Designing a minibinder against an HTH LytTR-type protein

The target is an HTH LytTR-type domain-containing protein from Christensenella.

Target sequence: MAGRECMMKVTLDIDPKYEQDEIIIRCAEMSDELLKLVALAGTSQKKVMGNLEKQTFVLEPEEIYYFESVDDRVYIYTKTEVYDCPLKLYEIEEKFGNGSFLRVNKSTIINLSKVRVLNPILNGKIEVELENGEKQIISRQYAPALKEKLGIRR

Starting binder sequence: DDLRSRFVRAAFEAKRLYFQYRSNRRLGEMLEALVERFKEARESGDEEEMREAIEMLPEAKEIVAEALQ

Modelled complex:
Amino acid sequence: MAGRECMMKVTLDIDPKYEQDEIIIRCAEMSDELLKLVALAGTSQKKVMGNLEKQTFVLEPEEIYYFESVDDRVYIYTKTEVYDCPLKLYEIEEKFGNGSFLRVNKSTIINLSKVRVLNPILNGKIEVELENGEKQIISRQYAPALKEKLGIRR
Amino acid sequence: DDLRSRFVRAAFEAKRLYFQYRSNRRLGEMLEALVERFKEARESGDEEEMREAIEMLPEAKEIVAEALQ
Repeated sequence: MAGRECMMKVTLDIDPKYEQDEIIIRCAEMSDELLKLVALAGTSQKKVMGNLEKQTFVLEPEEIYYFESVDDRVYIYTKTEVYDCPLKLYEIEEKFGNGSFLRVNKSTIINLSKVRVLNPILNGKIEVELENGEKQIISRQYAPALKEKLGIRR
Repeated sequence: DDLRSRFVRAAFEAKRLYFQYRSNRRLGEMLEALVERFKEARESGDEEEMREAIEMLPEAKEIVAEALQ
């Protein structure tokens, strides 16, 4: 209880000799705050951190089909597994929005490299089928952005 | 809450089964109903409905396994 003195130590080593930036985290247990730092740092290296059963997994963007927010918690969906994501959807958009990931409604970010089929449906929405067979609905307000990123002019 | 994570993972597995076996008429109809049950539970936010949906998944898996033998 009186362990409030175990605050995080921060050490900076700045030198032109370093050609790649690096973050080293030493901890007895991975806290939620530390996990968020790891996830943000991994984003700069095109990696995504996901939690499953109290373990942190390093995921390649190419493994990820989509992110989904459920009750304000974000989950990462791969071909075979679902991971807890320490990032919020807006943070994912900031880190990966210039690549293949696109926000497609208020709760979902899809990896466009995983889209196999596009089907326009009622009310200006688009149904996409991903390579694993899953279907996702692109809301009307996001349909133009989807078409633009995929090079589809309609 | 641990229930939410269990629900999300079960819902994902139900969708995987549906898309894998949807071309089989009987299995596809049963699995579609299962996926709809998860969707309804998510929309309601009712924890009891979530638990009920999670419990239906093992039963659906048994039905699929038997149909494939």

All structures and binding effects described here are computed, and none is measured.

In the binder's first helix, K15 forms a salt bridge with the target's E134. What happens with K15V?

Prediction: binding is far weaker than for the starting design, and the binder finds no reliable position on the target. Valine is short and uncharged, so losing the ion pair is a likely cause.

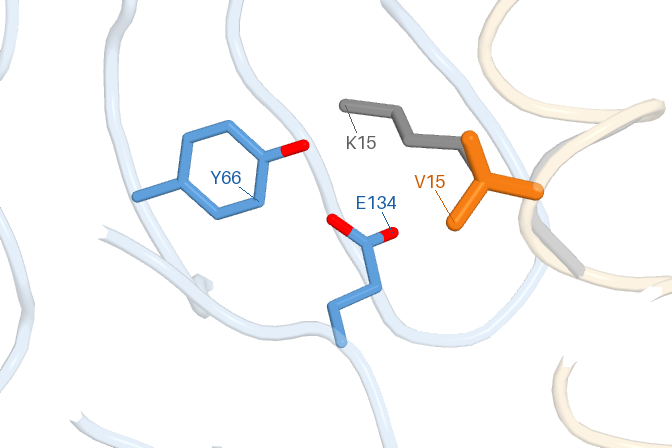
K15V overlaid on the earlier pose near target Y66 and E134, with the old side chain gray, the new one orange and target residues blue. Here and below, any dashes link polar atoms that lie close in one sampled model; a bond that most other predictions lack is treated as absent in the text.

One turn away, binder F12 rests against target Y77, T80, E81 and V82. How does F12I fare?

Prediction: this candidate scores below the start, and its placement is uncertain. Isoleucine is hydrophobic too, but a branched chain probably cannot stand in for a flat ring here.

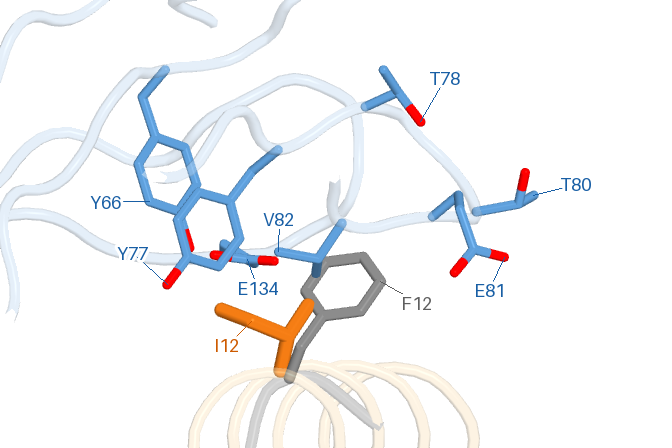
F12I overlaid on the earlier pose near target Y77, T80, E81 and V82.

Farther along the helix, F19 lies on the target's G133 and E134. What does F19I do?

Prediction: binding is stronger, and this becomes the running best. Isoleucine touches the same residues, though binder K15 loses its salt bridge. The contacts do not explain the gain; a more compact side chain may simply sit better against the glycine.

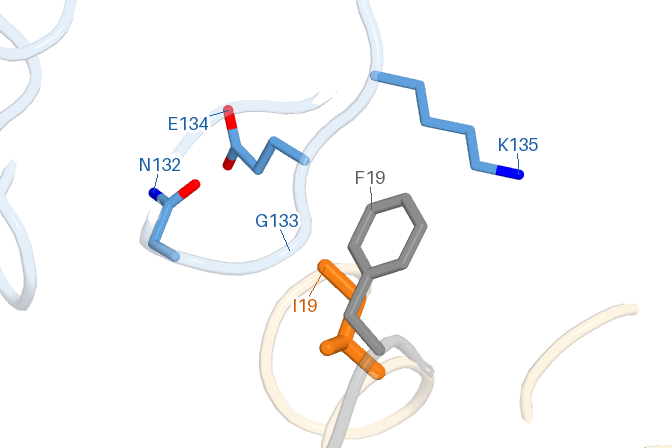
F19I beside target G133 and E134.

Binder F12 still covers the target patch around Y77 and V82. What about F12H?

Prediction: the candidate is about level with the running best and is not kept. Histidine packs against Y77 and V82 and hydrogen-bonds to target E134, while the K15 bridge returns. The polar bond may offset the smaller ring's reduced packing.

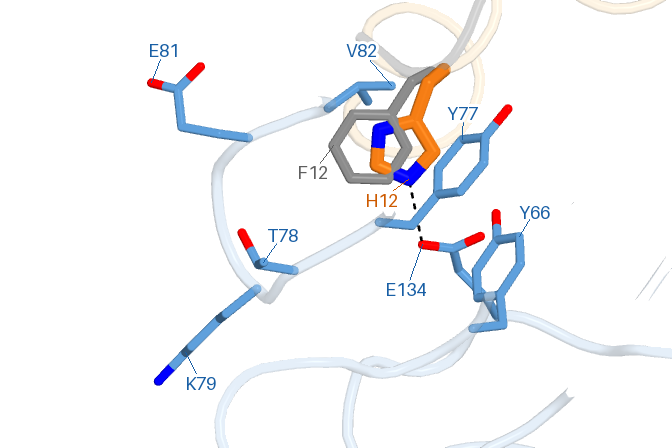
F12H among target Y77, V82 and E134.

At the binder's N-terminus, D1 has no lasting contact with the target. Does D1S matter?

Prediction: binding is essentially unchanged, so D1 stays. Serine makes no stable contact either. The K15 bridge reappears here too, suggesting that it comes and goes between models.

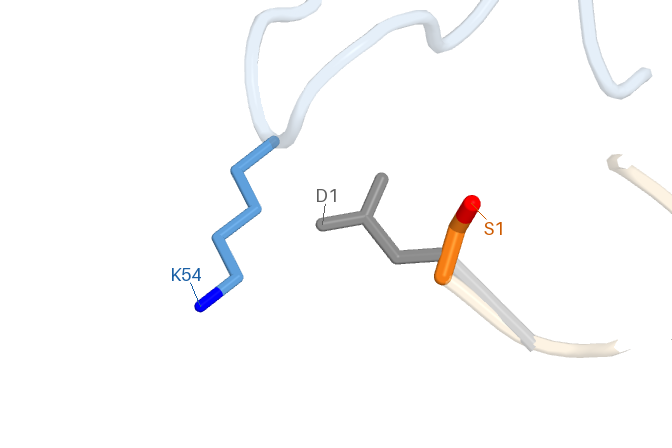
D1S with target K54.

V8, in the binder's first helix, nestles among target V70, Y75 and Y77. What follows from V8Y?

Prediction: it scores far below the running best. Tyrosine touches V70 and Y75 but not Y77, and binder S5 loses its hydrogen bond to Y75. The large ring probably crowds a tight space and shifts the helix.

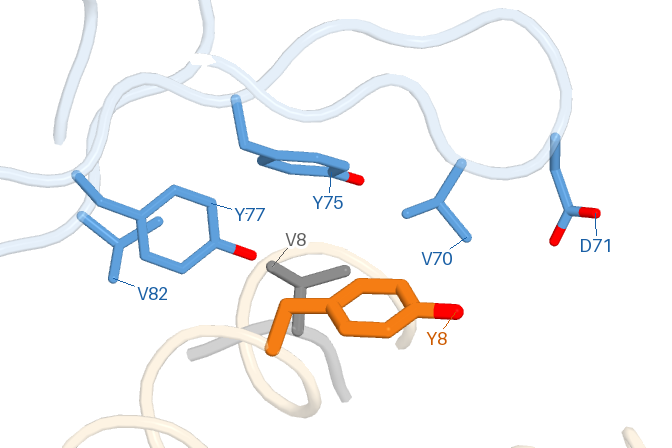
V8Y among target V70, Y75 and Y77.

On the same helix, R16 leans on the target's T80. How does R16M compare?

Prediction: binding strengthens, and the mutation joins F19I in the running best. Methionine lies against target E134, the K15 bridge is back, and binder R9 gains packing with target V82. A flexible, uncharged chain may suit a spot where arginine had no salt bridge.

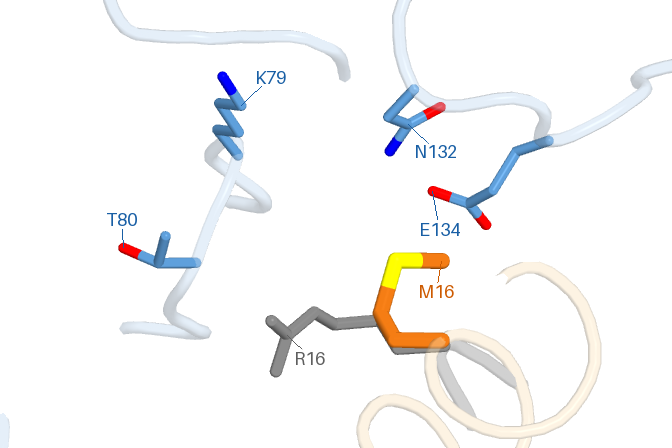
R16M near target T80, N132 and E134.

Binder I19 covers target G133 and E134. What is the effect of I19E?

Prediction: binding is much weaker. Glutamate touches only G133, and binder S5 loses a hydrogen bond to target R73. Repulsion from the negative E134 is a plausible reason.

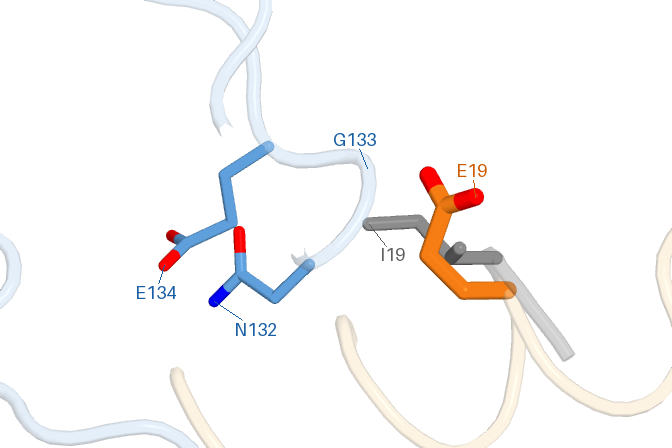
I19E beside target G133 and E134.

From the binder's second helix, R42 makes a salt bridge with target E68. What happens with R42K?

Prediction: the two score about the same, and arginine stays. Lysine keeps the bridge, so the positive charge seems to matter more than which residue carries it.

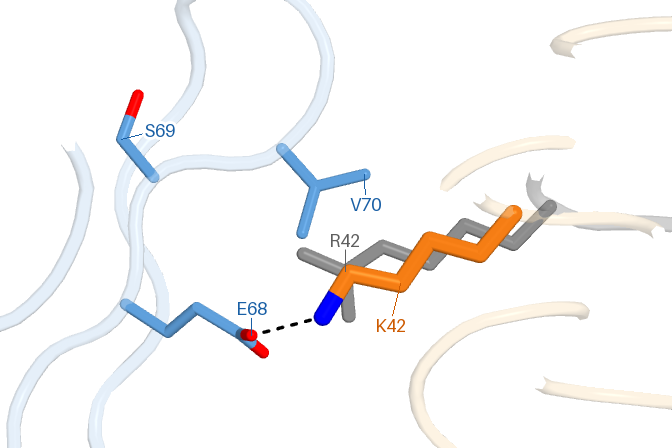
R42K near target E68, S69 and V70.

In the running best, K15 both packs against target E134 and pairs with its charge. How does K15I do?

Prediction: the candidate falls far below the running best, with no dependable binding arrangement. Both valine and isoleucine fare badly, which suggests that this position needs lysine's reach, its charge or both.

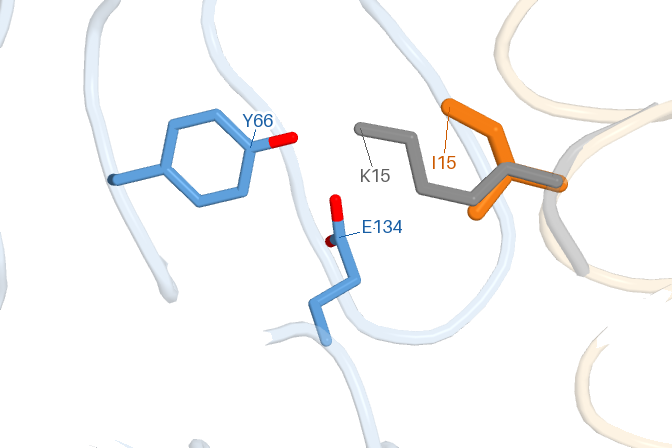
K15I overlaid on the earlier pose near target Y66 and E134.

Binder F12 now touches target Y77, T80, E81, V82 and E134. What does F12Y bring?

Prediction: there is no appreciable change in binding, and F12 stays. Tyrosine packs on Y77 and V82 and hydrogen-bonds to target N132 and the T78 backbone, while binder R9 loses its bond to the target's N51 backbone. Extra hydrogen bonds need not add strength, perhaps because polar groups must shed water to form them.

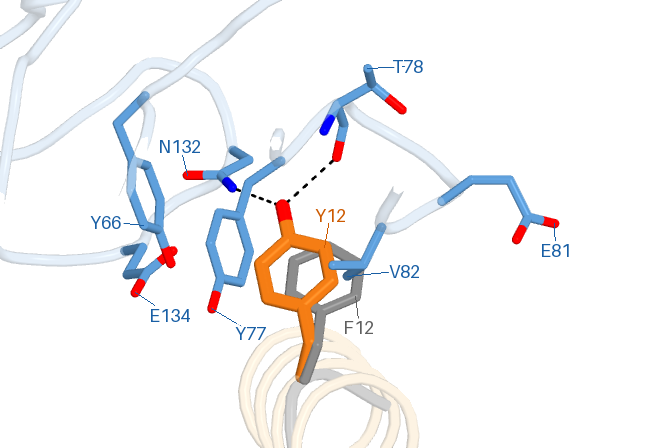
F12Y among target Y77, T78, V82 and N132.

In the binder's first helix, S5 hydrogen-bonds to target R73, Y75 and D84, while I19 rests on G133 and E134. What if S5Y and I19H are made together?

Prediction: the pair scores well below the running best, a large drop. Y5 trades serine's bonds for packing on target L52 and Y75 and a bond to the V82 backbone. H19 touches target N132 and G133, bonding to the N132 backbone. Binder R9 loses its hold on N51, L52 and V82. Tyrosine may be displacing R9, but the two mutations' effects cannot be separated.

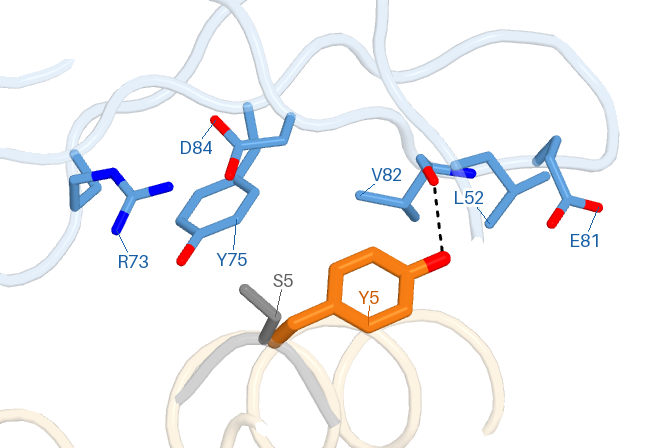
S5Y near target L52, Y75, V82 and D84.

With binder I19 still on target G133 and E134, where does I19A lead?

Prediction: binding is weaker. Alanine reaches only G133, and binder S5 and R9 lose some of their contacts, although binder R22 gains a salt bridge with target E129. A methyl group is probably too small to cover this surface.

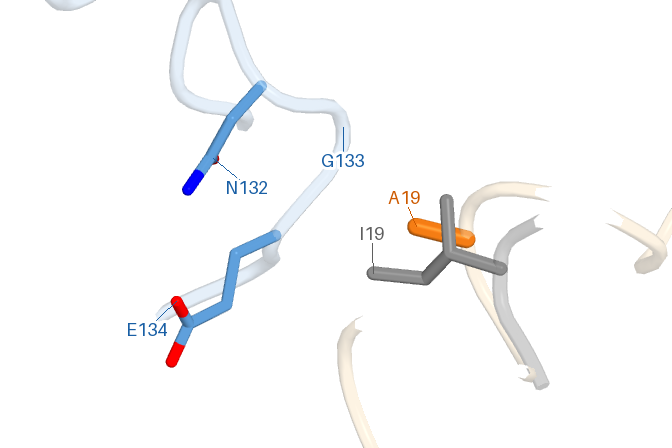
I19A beside target G133 and E134.

And what of I19Y, at that same contact with target G133 and E134?

Prediction: it scores below the running best. Tyrosine touches both residues, so the contacts alone give no reason. Since phenylalanine also trails isoleucine, an aromatic ring seems a poorer fit here.

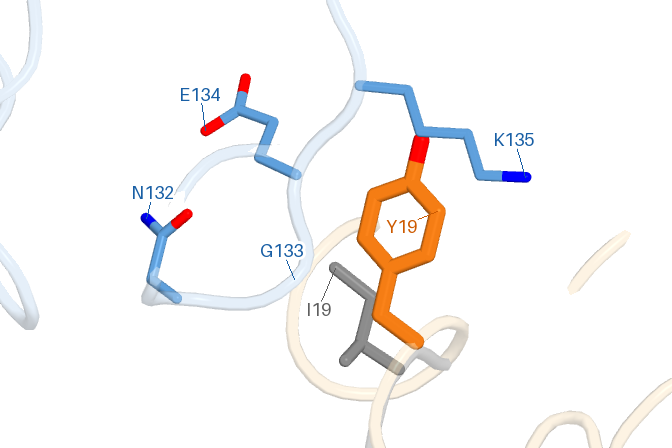
I19Y near target N132, G133 and E134.

Near the beginning of the binder's first helix, R4 packs against target D71 and forms a salt bridge with it. What does R4L do?

Prediction: binding is stronger, and R4L is carried into the running best. Leucine lies against target V70 and R73, and binder S5 gains packing with target Y75. Hydrophobic contact here is probably worth more than the ion pair, and leucine brings no positive charge near R73.

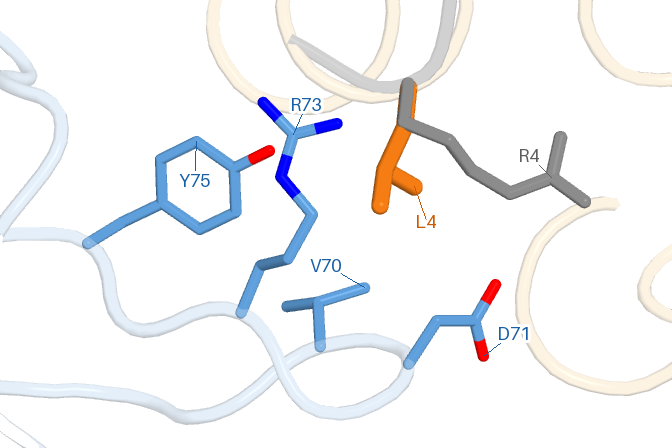
R4L among target V70, D71 and R73.

Binder F12 sits on the target patch around Y77 and V82, while M50, in the third helix, has no regular target contact. How do F12H and M50R fare together?

Prediction: the candidate scores above the running best and replaces it. H12 packs on Y77 and V82 and hydrogen-bonds to target E134. R50 forms a salt bridge with target D71, the former partner of R4, and binder R42 gains a bond to the target's S69 backbone. F12H alone was neutral in an earlier design, which hints at the new bridge as the cause, but M50R is never tested alone.

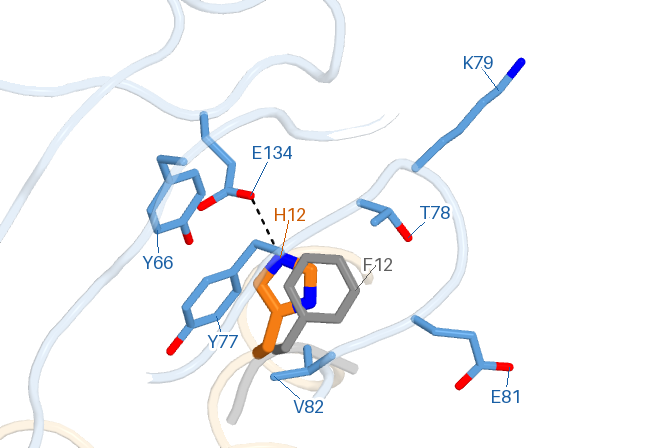
F12H near target Y77, V82 and E134.

Binder V8 now sits against target V70 and Y75. What comes of V8L?

Prediction: binding is far weaker, so valine stays. Leucine touches the same residues, but binder S5 loses its packing on Y75 and R42 its bond to the S69 backbone. As with tyrosine, extra bulk probably pushes neighboring contacts apart.

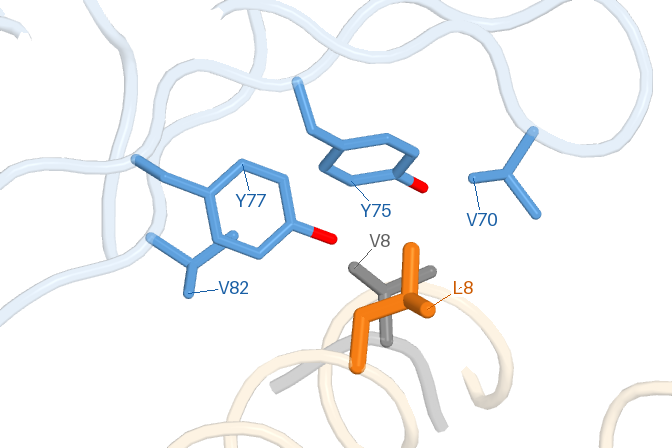
V8L among target V70, Y75 and Y77.

The best design overall carries R4L, F12H, R16M, F19I and M50R. Its predicted binding is far stronger than the start's, and its interface is modelled with confidence.

Final binder sequence: DDLLSRFVRAAHEAKMLYIQYRSNRRLGEMLEALVERFKEARESGDEEERREAIEMLPEAKEIVAEALQ

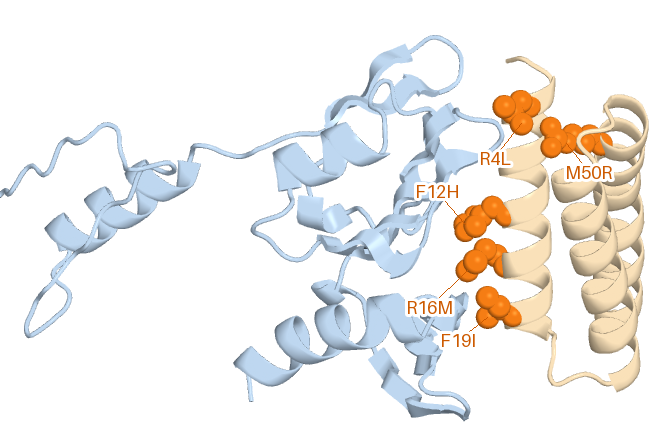
The final complex, with the target pale blue, the binder pale orange and side chains that differ from the start as orange spheres.

What does this target want from a binder? The predictions favor a helix laid across its strands, with side chains closely matched in size. Binder position 4 does better with leucine against target V70 and R73, and position 8 with a small valine against V70 and Y75. Position 12 favors a ring over target Y77 and V82, with phenylalanine, histidine and tyrosine about equal. Near target G133 and E134, medium-sized nonpolar chains do best: methionine at 16 and isoleucine at 19.

Around this packing, the favored design meets the target's acids with positive charges: binder K15 with E134, R9 with D84, R50 with D71, and arginine or lysine at 42 with E68. Binder S5 bonds to target R73, Y75 and D84, and D2 pairs with R73, though the individual worth of D2, S5, R9 and R50 is untested.

The predictions argue against leucine or tyrosine at 8, isoleucine at 12, branched hydrophobic residues at 15, and an acidic, tiny or aromatic side chain at 19.